# Side-chain edits to a minibinder against a Bacteroidaceae MBL fold metallo-hydrolase

The target was an MBL fold metallo-hydrolase from Bacteroidaceae, and the sequence used may represent one domain of the protein.

Target sequence: MKIKKFEFNMFPVNCYVLSDETKEAVIIDAGCFYEEEKQALKRYIDSNNLTVKHLLNTHLHLDHIFGNPFLLQEYGLKAEANQADEFWLEQAPAQSRMFGFQLPEAPVPLGKYICDGDIITF

Starting minibinder, 64 residues: MLEIHIRRRAGRPVEIEVLPPEAPNPEPFSLEEILALVGPDADEIELTPEELDAALAEIRRRRQ

Co-folded model of the target and the binder:
Amino acid sequence: MKIKKFEFNMFPVNCYVLSDETKEAVIIDAGCFYEEEKQALKRYIDSNNLTVKHLLNTHLHLDHIFGNPFLLQEYGLKAEANQADEFWLEQAPAQSRMFGFQLPEAPVPLGKYICDGDIITF
Amino acid sequence: MLEIHIRRRAGRPVEIEVLPPEAPNPEPFSLEEILALVGPDADEIELTPEELDAALAEIRRRRQ
Repeated sequence: MKIKKFEFNMFPVNCYVLSDETKEAVIIDAGCFYEEEKQALKRYIDSNNLTVKHLLNTHLHLDHIFGNPFLLQEYGLKAEANQADEFWLEQAPAQSRMFGFQLPEAPVPLGKYICDGDIITF
Repeated sequence: MLEIHIRRRAGRPVEIEVLPPEAPNPEPFSLEEILALVGPDADEIELTPEELDAALAEIRRRRQ
């Protein structure tokens, strides 16, 4: 089992990449905001030949989701998160303005809901 | 193969717990717990099955 931790964005937020000997991986809280951070995550995935099976979010506050549009564009990944947090997606542009910055990309929709007690195997 | 267990308490973020496969009495653990064992400066770890078992045993001791 391999665990990679990134510290991303200005808040900051921890992003985790969990993988095993199959090269299948899960990304948790892709908070990559700056171009260097997006490329660092991409290089890690590509250089380790990882196949990302799930993109998960523990929370959908703007600082936890900055990188989701990038991962959708690069790998076709859609974030999976709890439905109760989905309303934060529409509030992210207003919150970025309140903090004094512009979102690098517009928030993208979830691909799937995850619920208490769910088990994800990869 | 790994299992991720999703835990969601109302009003709190989703908690991600990992369960090693095929253990006789598996207990889930958080990624933060594992990383804490190697120190706050670690940004990547790789665990063999034996190292994972040792880490889980240490986590259980700390929970007591």

The site included two target strands, Met1 to Lys5 and Gly117 to Phe122, which paired with the binder's third and first strands, respectively. It also contained a largely hydrophobic surface formed by target Ile3, Tyr16, Leu18, Ile28 and Leu56, and an acidic patch at target Asp85 and Asp116.

All structures and binding effects here are model predictions, and experiments might show otherwise. Every edit was made in the binder, and each mutant was compared with the working design, the best found up to that point.

## 1. I45V

Binder Ile45, in the third strand, packed against target Ile3 and shared a backbone hydrogen bond with it. With I45V, predicted binding was about the same, and the edit was not kept. Valine preserved both interactions, suggesting that the extra carbon of isoleucine added little in this setting.

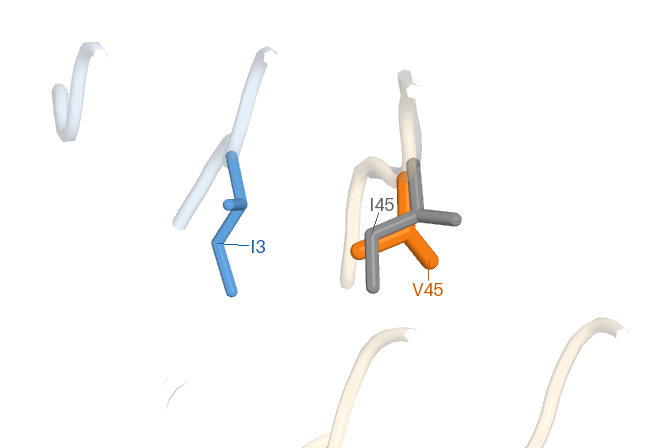
I45V beside target Ile3, with the old side chain in gray, the new one in orange and the target in blue. Only one of the repeated predictions is pictured each time, with dashes for its possible hydrogen bonds; a bond that most other predictions lack is treated as absent in the text.

## 2. E44F and L56Q

E44F replaced a third-strand glutamate that lay against target Lys2 and Lys4 and hydrogen-bonded to target Tyr44. L56Q changed a second-helix leucine with no lasting target contact. The mutant was predicted to bind better and became the working design.

Binder Phe44 still met both lysines but lost the hydrogen bond, and binder Gln56 stayed off the interface. The contacts did not explain the gain, and neither edit could be credited alone.

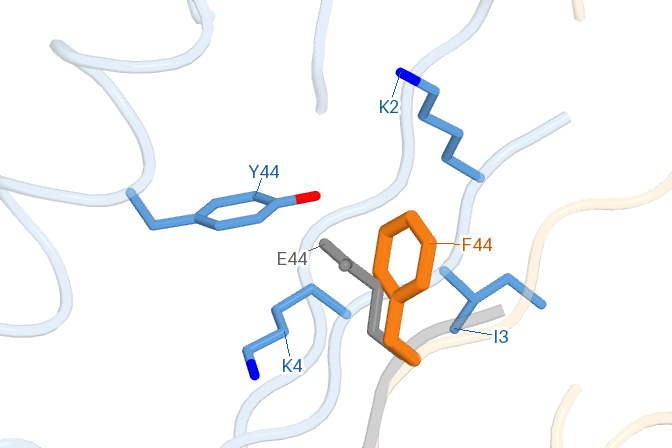
E44F with target Lys2, Ile3, Lys4 and Tyr44.

## 3. L2F

L2F enlarged a first-strand leucine that touched target Met1, Asp20 and Phe122 and paired with the Phe122 backbone. This mutant was predicted to bind worse and was dropped. Phenylalanine kept those contacts, but neighboring binder Met1 lost its backbone hydrogen bond to target Asp20. The bulkier ring may have displaced the end of the strand.

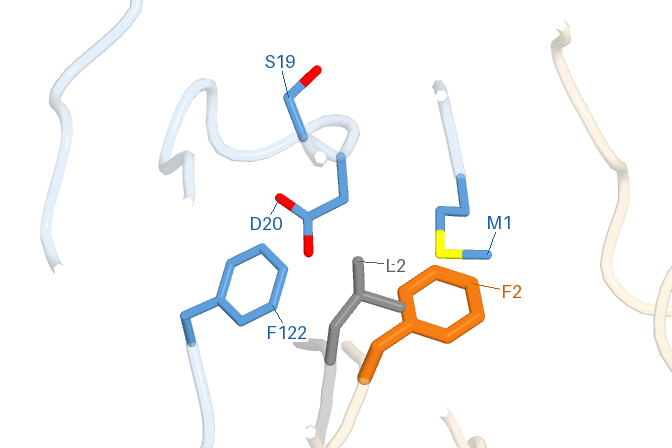
L2F among target Met1, Ser19, Asp20 and Phe122.

## 4. D41H

Binder Asp41, in a loop, only grazed target Lys5. The D41H mutant was predicted to bind worse, so aspartate stayed. Histidine made no persistent target contact. The negative charge may have offered a longer-range attraction to the lysine, which a mostly neutral histidine would lack.

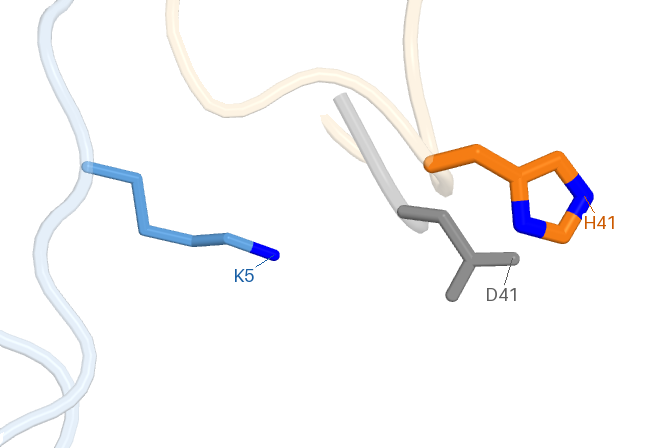
D41H near target Lys5.

## 5. I6W and R8H

I6W replaced a first-strand isoleucine resting on target Ile114, Asp118 and Ile120. R8H replaced a loop arginine that contacted target Asn82 and Asp116 and formed a salt bridge with target Asp85. The pair was predicted to bind far worse and was discarded.

Tryptophan left target Ile120 and reached toward target Leu56, Asn57 and Thr58, while binder Val14 lost its backbone bond to that threonine. Histidine retained only a backbone bond to target Asp116. Both crowding and the missing salt bridge could have contributed.

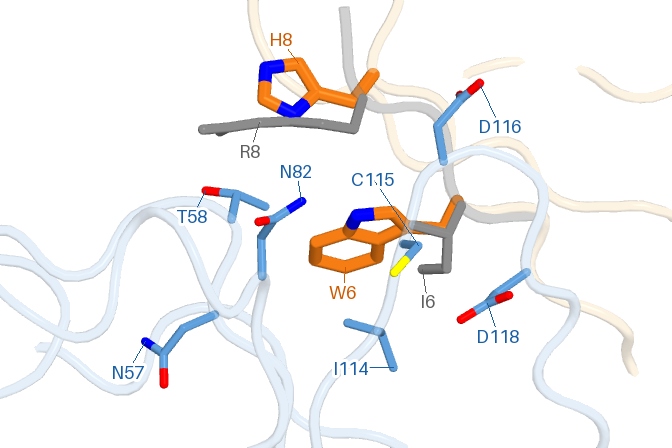
I6W and R8H with target Asn57, Thr58, Asn82, Ile114, Asp116 and Asp118.

## 6. R8L and L35K

R8L removed the arginine paired with target Asp85, and L35K changed a first-helix leucine lying on target Tyr16. Predicted binding was worse, and neither edit was retained. Binder Leu8 touched target Asn82, Cys115 and Asp116 but could not form the salt bridge. Binder Lys35 sat close to target Lys5, so charge repulsion may have added to the cost.

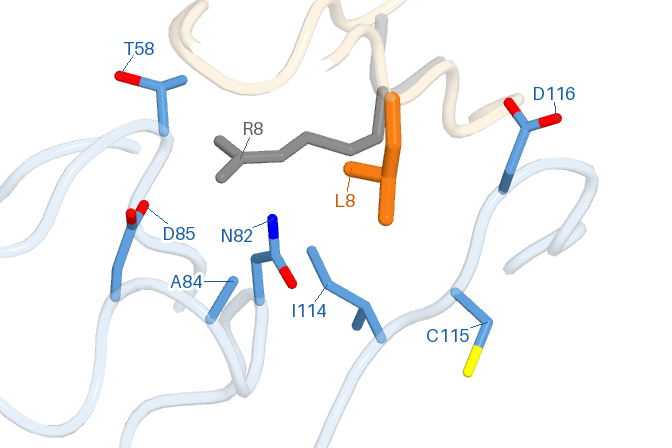
R8L with target Asn82, Asp85, Cys115 and Asp116.

## 7. R8M and E46Y

R8M replaced the same salt-bridging arginine, while E46Y changed a third-strand glutamate beside target Lys2. The mutant was predicted to bind worse and was set aside. Tyrosine kept the lysine contact, and methionine packed much as leucine had at binder position 8. A long, flexible chain without a charge probably could not stand in for arginine, although E46Y may also have mattered.

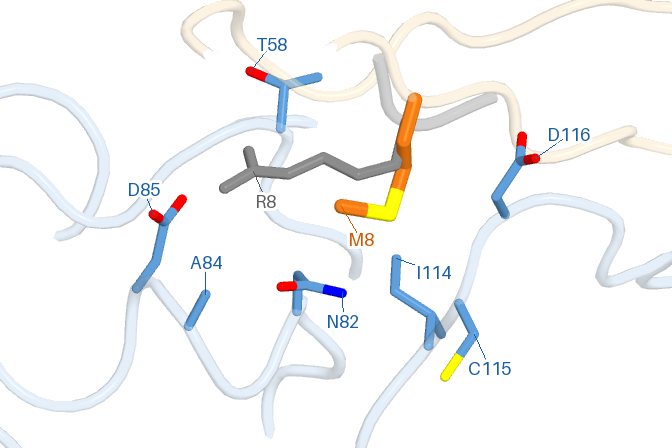
R8M near target Asn82, Asp85, Cys115 and Asp116.

## 8. I45V

I45V was next made in the design carrying E44F and L56Q, where binder Ile45 held target Ile3 through a backbone hydrogen bond alone. It was predicted to bind better and was carried forward.

Valine added packing on target Ile3. Binder Leu2 and Ile16 also gained contacts with target Leu18 and Leu56, respectively, and binder Glu32 regained a hydrogen bond to target Tyr16. The smaller side chain may have let the surfaces settle together. Since the same edit was neutral in mutant 1, its value apparently depended on the surrounding sequence.

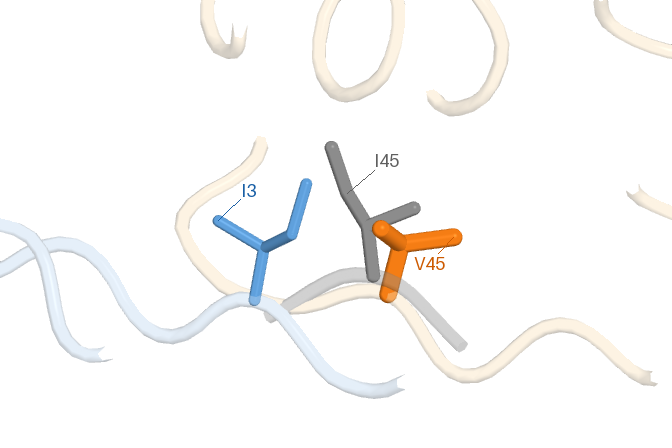
I45V next to target Ile3.

## 9. E3L and H5Y

E3L and H5Y changed two first-strand residues that both rested on target Ile119. Together they gave a mutant predicted to bind far worse, which was not kept. Leucine retained that contact and added target Thr121, whereas tyrosine moved to target Gly117. Binder Ile4 and Ile16 both lost target Leu56, suggesting that the edits disturbed how the sheet sat on the hydrophobic surface.

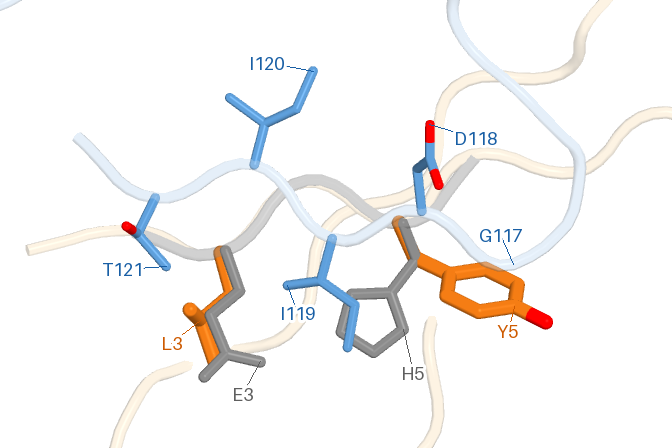
E3L and H5Y along target Gly117 to Thr121.

## 10. L2G and E46I

L2G removed a side chain that touched target Met1, Leu18, Asp20 and Phe122, and E46I replaced the glutamate beside target Lys2. Binding was predicted to be far worse, leaving the working design unchanged. Isoleucine still met the lysine, but glycine kept only the backbone bond to target Phe122. Lost packing and a more flexible strand were plausible causes, though L2G was not tested alone.

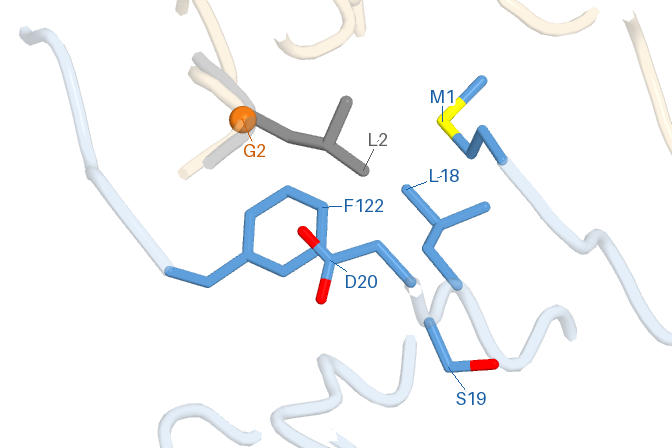
L2G among target Met1, Leu18, Ser19, Asp20 and Phe122.

## 11. L35N and D43E

L35N altered a leucine that now covered target Ile3, Lys5 and Tyr16. D43E lengthened a loop aspartate that formed a salt bridge with target Lys4 and both packed on and backbone-bonded to target Lys5. The mutant, predicted to bind far worse, was dropped.

Glutamate kept the bridge and backbone bond but lost the packing. Asparagine hydrogen-bonded to target Lys5 and Tyr16, yet neither it nor binder Leu31 touched target Ile3. The new polar bonds apparently did not make up for the lost packing.

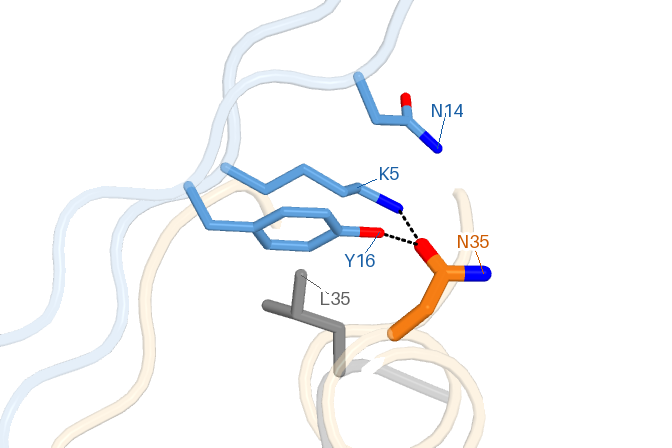
L35N with target Lys5, Asn14 and Tyr16, the old binder overlaid on the new pose.

## 12. V45L and L52M

V45L changed the valine on target Ile3, and L52M changed a second-helix leucine that scarcely reached target Met1. Predicted binding was essentially unchanged, and the edits were not adopted. Binder Leu45 kept its backbone bond but stopped packing on target Ile3, while binder Met52 settled against target Met1. The two effects may have offset each other.

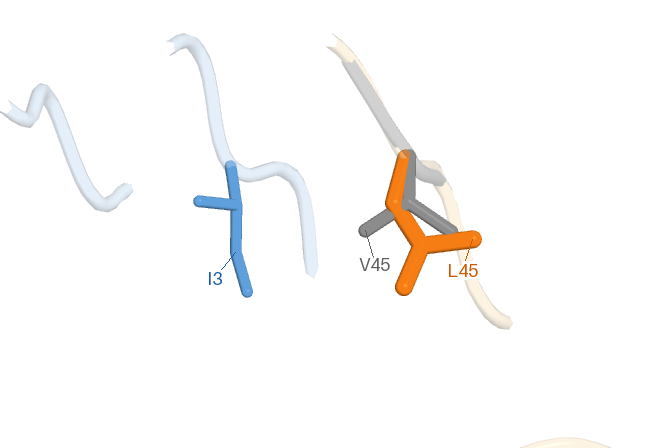
V45L beside target Ile3.

## 13. R7H and L47D

R7H replaced a first-strand arginine in marginal contact with target Asp116. L47D replaced a third-strand leucine whose backbone bonded to target Met1. This combination was predicted to bind far worse and was discarded. Histidine's contact remained marginal, and binder Asp47 lost the backbone bond. Aspartate is a poor strand former and may have frayed the pairing, while removing positive charge near target Asp116 could also have hurt.

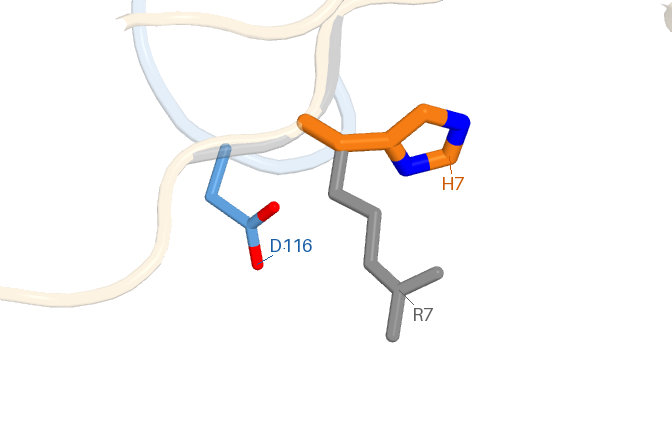
R7H near target Asp116.

## 14. E3K and L35M

E3K reversed the charge of the residue on target Ile119, and L35M replaced the leucine spanning target Ile3, Lys5 and Tyr16. Far worse binding was predicted, so neither was kept. Lysine shifted to target Thr121, methionine touched only target Ile3, and binder Leu2 and Ile4 both lost target Leu18. Packing seemed to suffer in both regions, leaving each edit's share unclear.

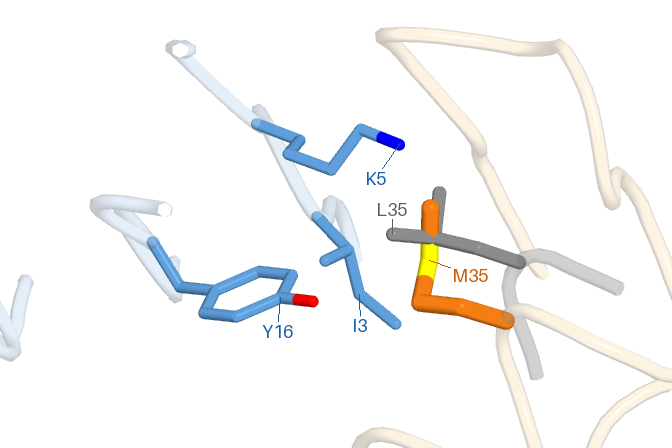
L35M with target Ile3, Lys5 and Tyr16.

## 15. P20N and F44E

P20N changed a loop proline with no stable target contact, and F44E reverted the phenylalanine lying on target Lys2 and Lys4. The mutant was predicted to bind better, and both edits entered the working design.

Binder Glu44 kept the lysine contacts and recovered its hydrogen bond to target Tyr44, while binder Asn20 remained off the interface. Elsewhere, binder Arg7 gained a salt bridge with target Asp116. Glutamate plausibly suited the basic surroundings, but mutant 2 had improved with the opposite swap. The accompanying edits may therefore have mattered in both cases.

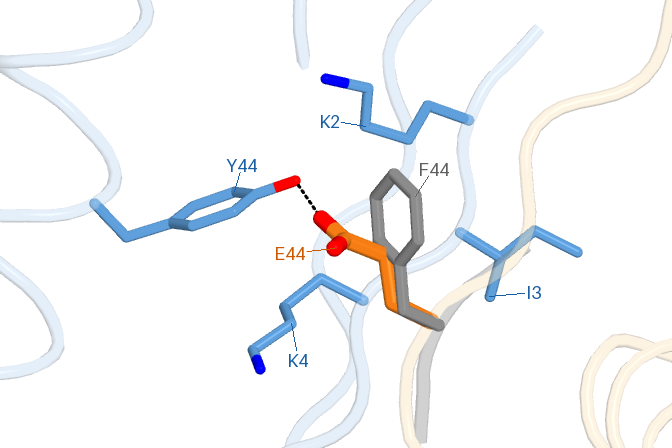
F44E with target Lys2, Ile3, Lys4 and Tyr44.

## 16. V14I

Binder Val14, in a loop, packed against target Thr58 and bonded to its backbone. V14I was predicted to bind about as well, and valine was retained. Isoleucine preserved these interactions and reached target Ile114, but binder Ile16 lost target Leu56, perhaps cancelling any benefit.

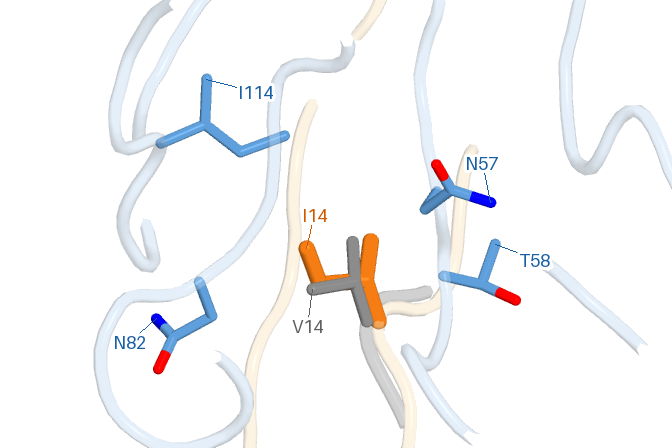
V14I among target Asn57, Thr58, Asn82 and Ile114.

## 17. L31Q and L35A

L31Q and L35A replaced two first-helix leucines that together covered target Ile3, Lys5, Tyr16 and Leu18. The mutant was predicted to bind far worse and was set aside. Glutamine merely brushed target Thr58, and alanine hardly reached target Tyr16. Although binder Leu37 and Val38 picked up target Ile3, the helix had probably lost its main hydrophobic anchor.

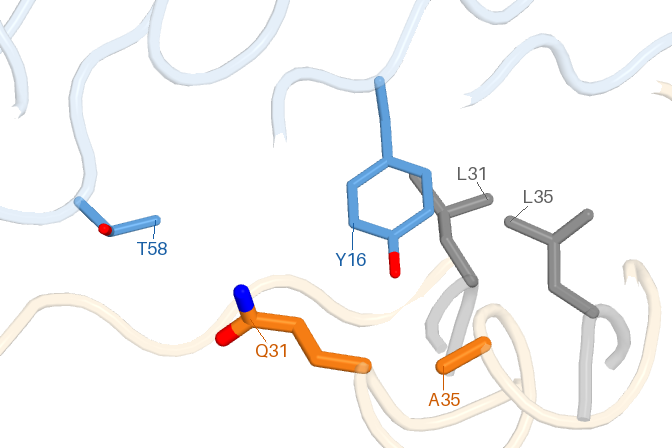
L31Q and L35A with target Tyr16 and Thr58, the old binder overlaid on the new pose.

## 18. V45Y and E46D

V45Y enlarged the valine on target Ile3, and E46D shortened the glutamate on target Lys2. Predicted binding worsened, and the working design stood. Tyrosine kept valine's interactions, but aspartate only skimmed target Met1 and Lys2, and binder Met1 lost target Asp20 and Thr121. Either the shorter reach or a shift caused by the ring could have been responsible.

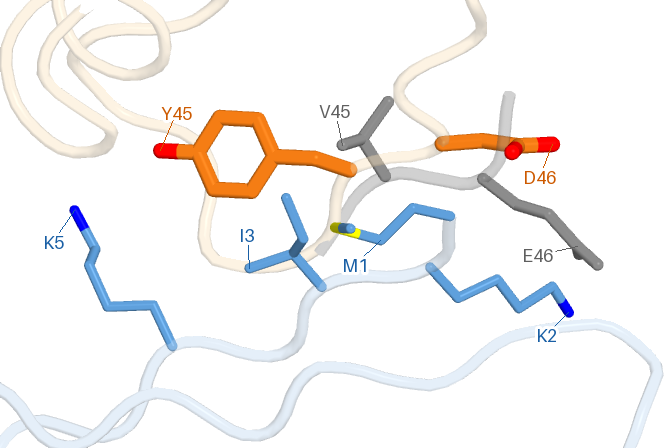
V45Y and E46D along target Met1, Lys2, Ile3 and Lys5.

## 19. L31I and L47D

L31I reshaped the leucine on target Ile3, Tyr16 and Leu18, and L47D replaced the leucine backbone-bonded to target Met1. The pair was predicted to bind far worse and was not kept. Both new residues preserved those contacts, although binder Leu2 lost target Leu18 and Asp20. Contacts at the edited positions thus did not explain the drop. L47D, shared with mutant 13, was a likely contributor but was never isolated.

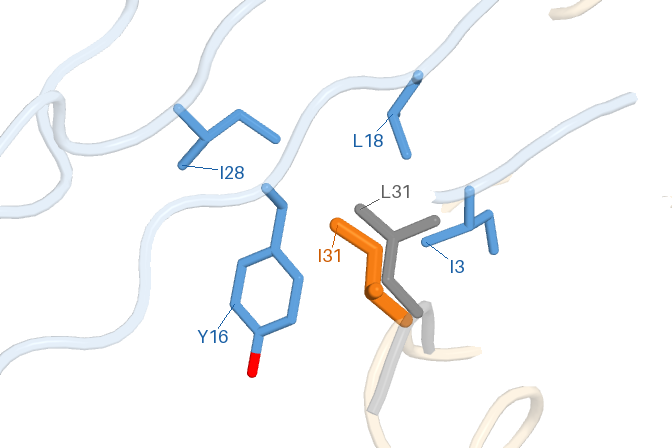
L31I with target Ile3, Tyr16, Leu18 and Ile28.

## Final design

Mutant 15 was the best overall. It differed from the start by P20N, I45V and L56Q, was predicted to bind far better, and had a confidently modelled interface.

Final sequence: MLEIHIRRRAGRPVEIEVLNPEAPNPEPFSLEEILALVGPDADEVELTPEELDAAQAEIRRRRQ

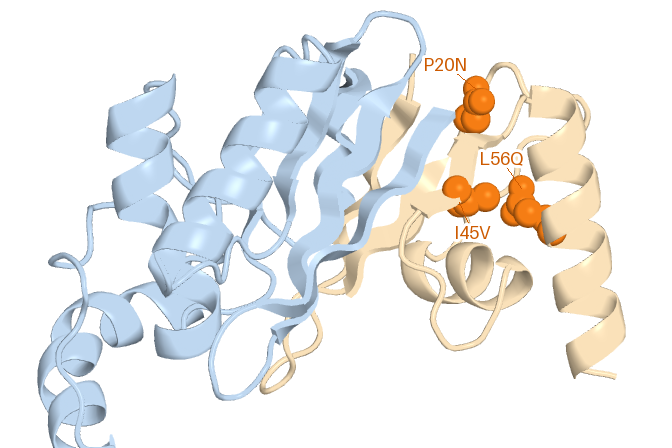
The final complex, with the target in pale blue, the binder in pale orange and side chains that differ from the start as orange spheres.

## What the target wants from a binder

The predictions favored backbone pairing with both target strands, supported by medium-sized aliphatic side chains. Binder Leu2, Ile4 and Ile6 lined the strand ending at target Phe122, while binder Leu31 and Leu35 covered target Ile3, Tyr16 and Leu18. In the binder's third strand, compact Val45 was favored in one background, and Leu47 was best retained.

They also favored complementary charge, with binder Arg7 and Arg8 facing target Asp116 and Asp85, and acidic binder residues at 41, 43, 44 and 46 near target Lys2, Lys4 and Lys5. Binder position 44 also accepted phenylalanine, whereas binder Glu3 and His5 were best left on target Ile119.

The predictions disfavored phenylalanine or glycine at binder position 2, tryptophan at 6, loss of arginine at 8, replacement of the leucines at 31 and 35, histidine at 41 and aspartate at 47. Of these, only L2F and D41H were tested alone, so the other cautions rest on paired edits.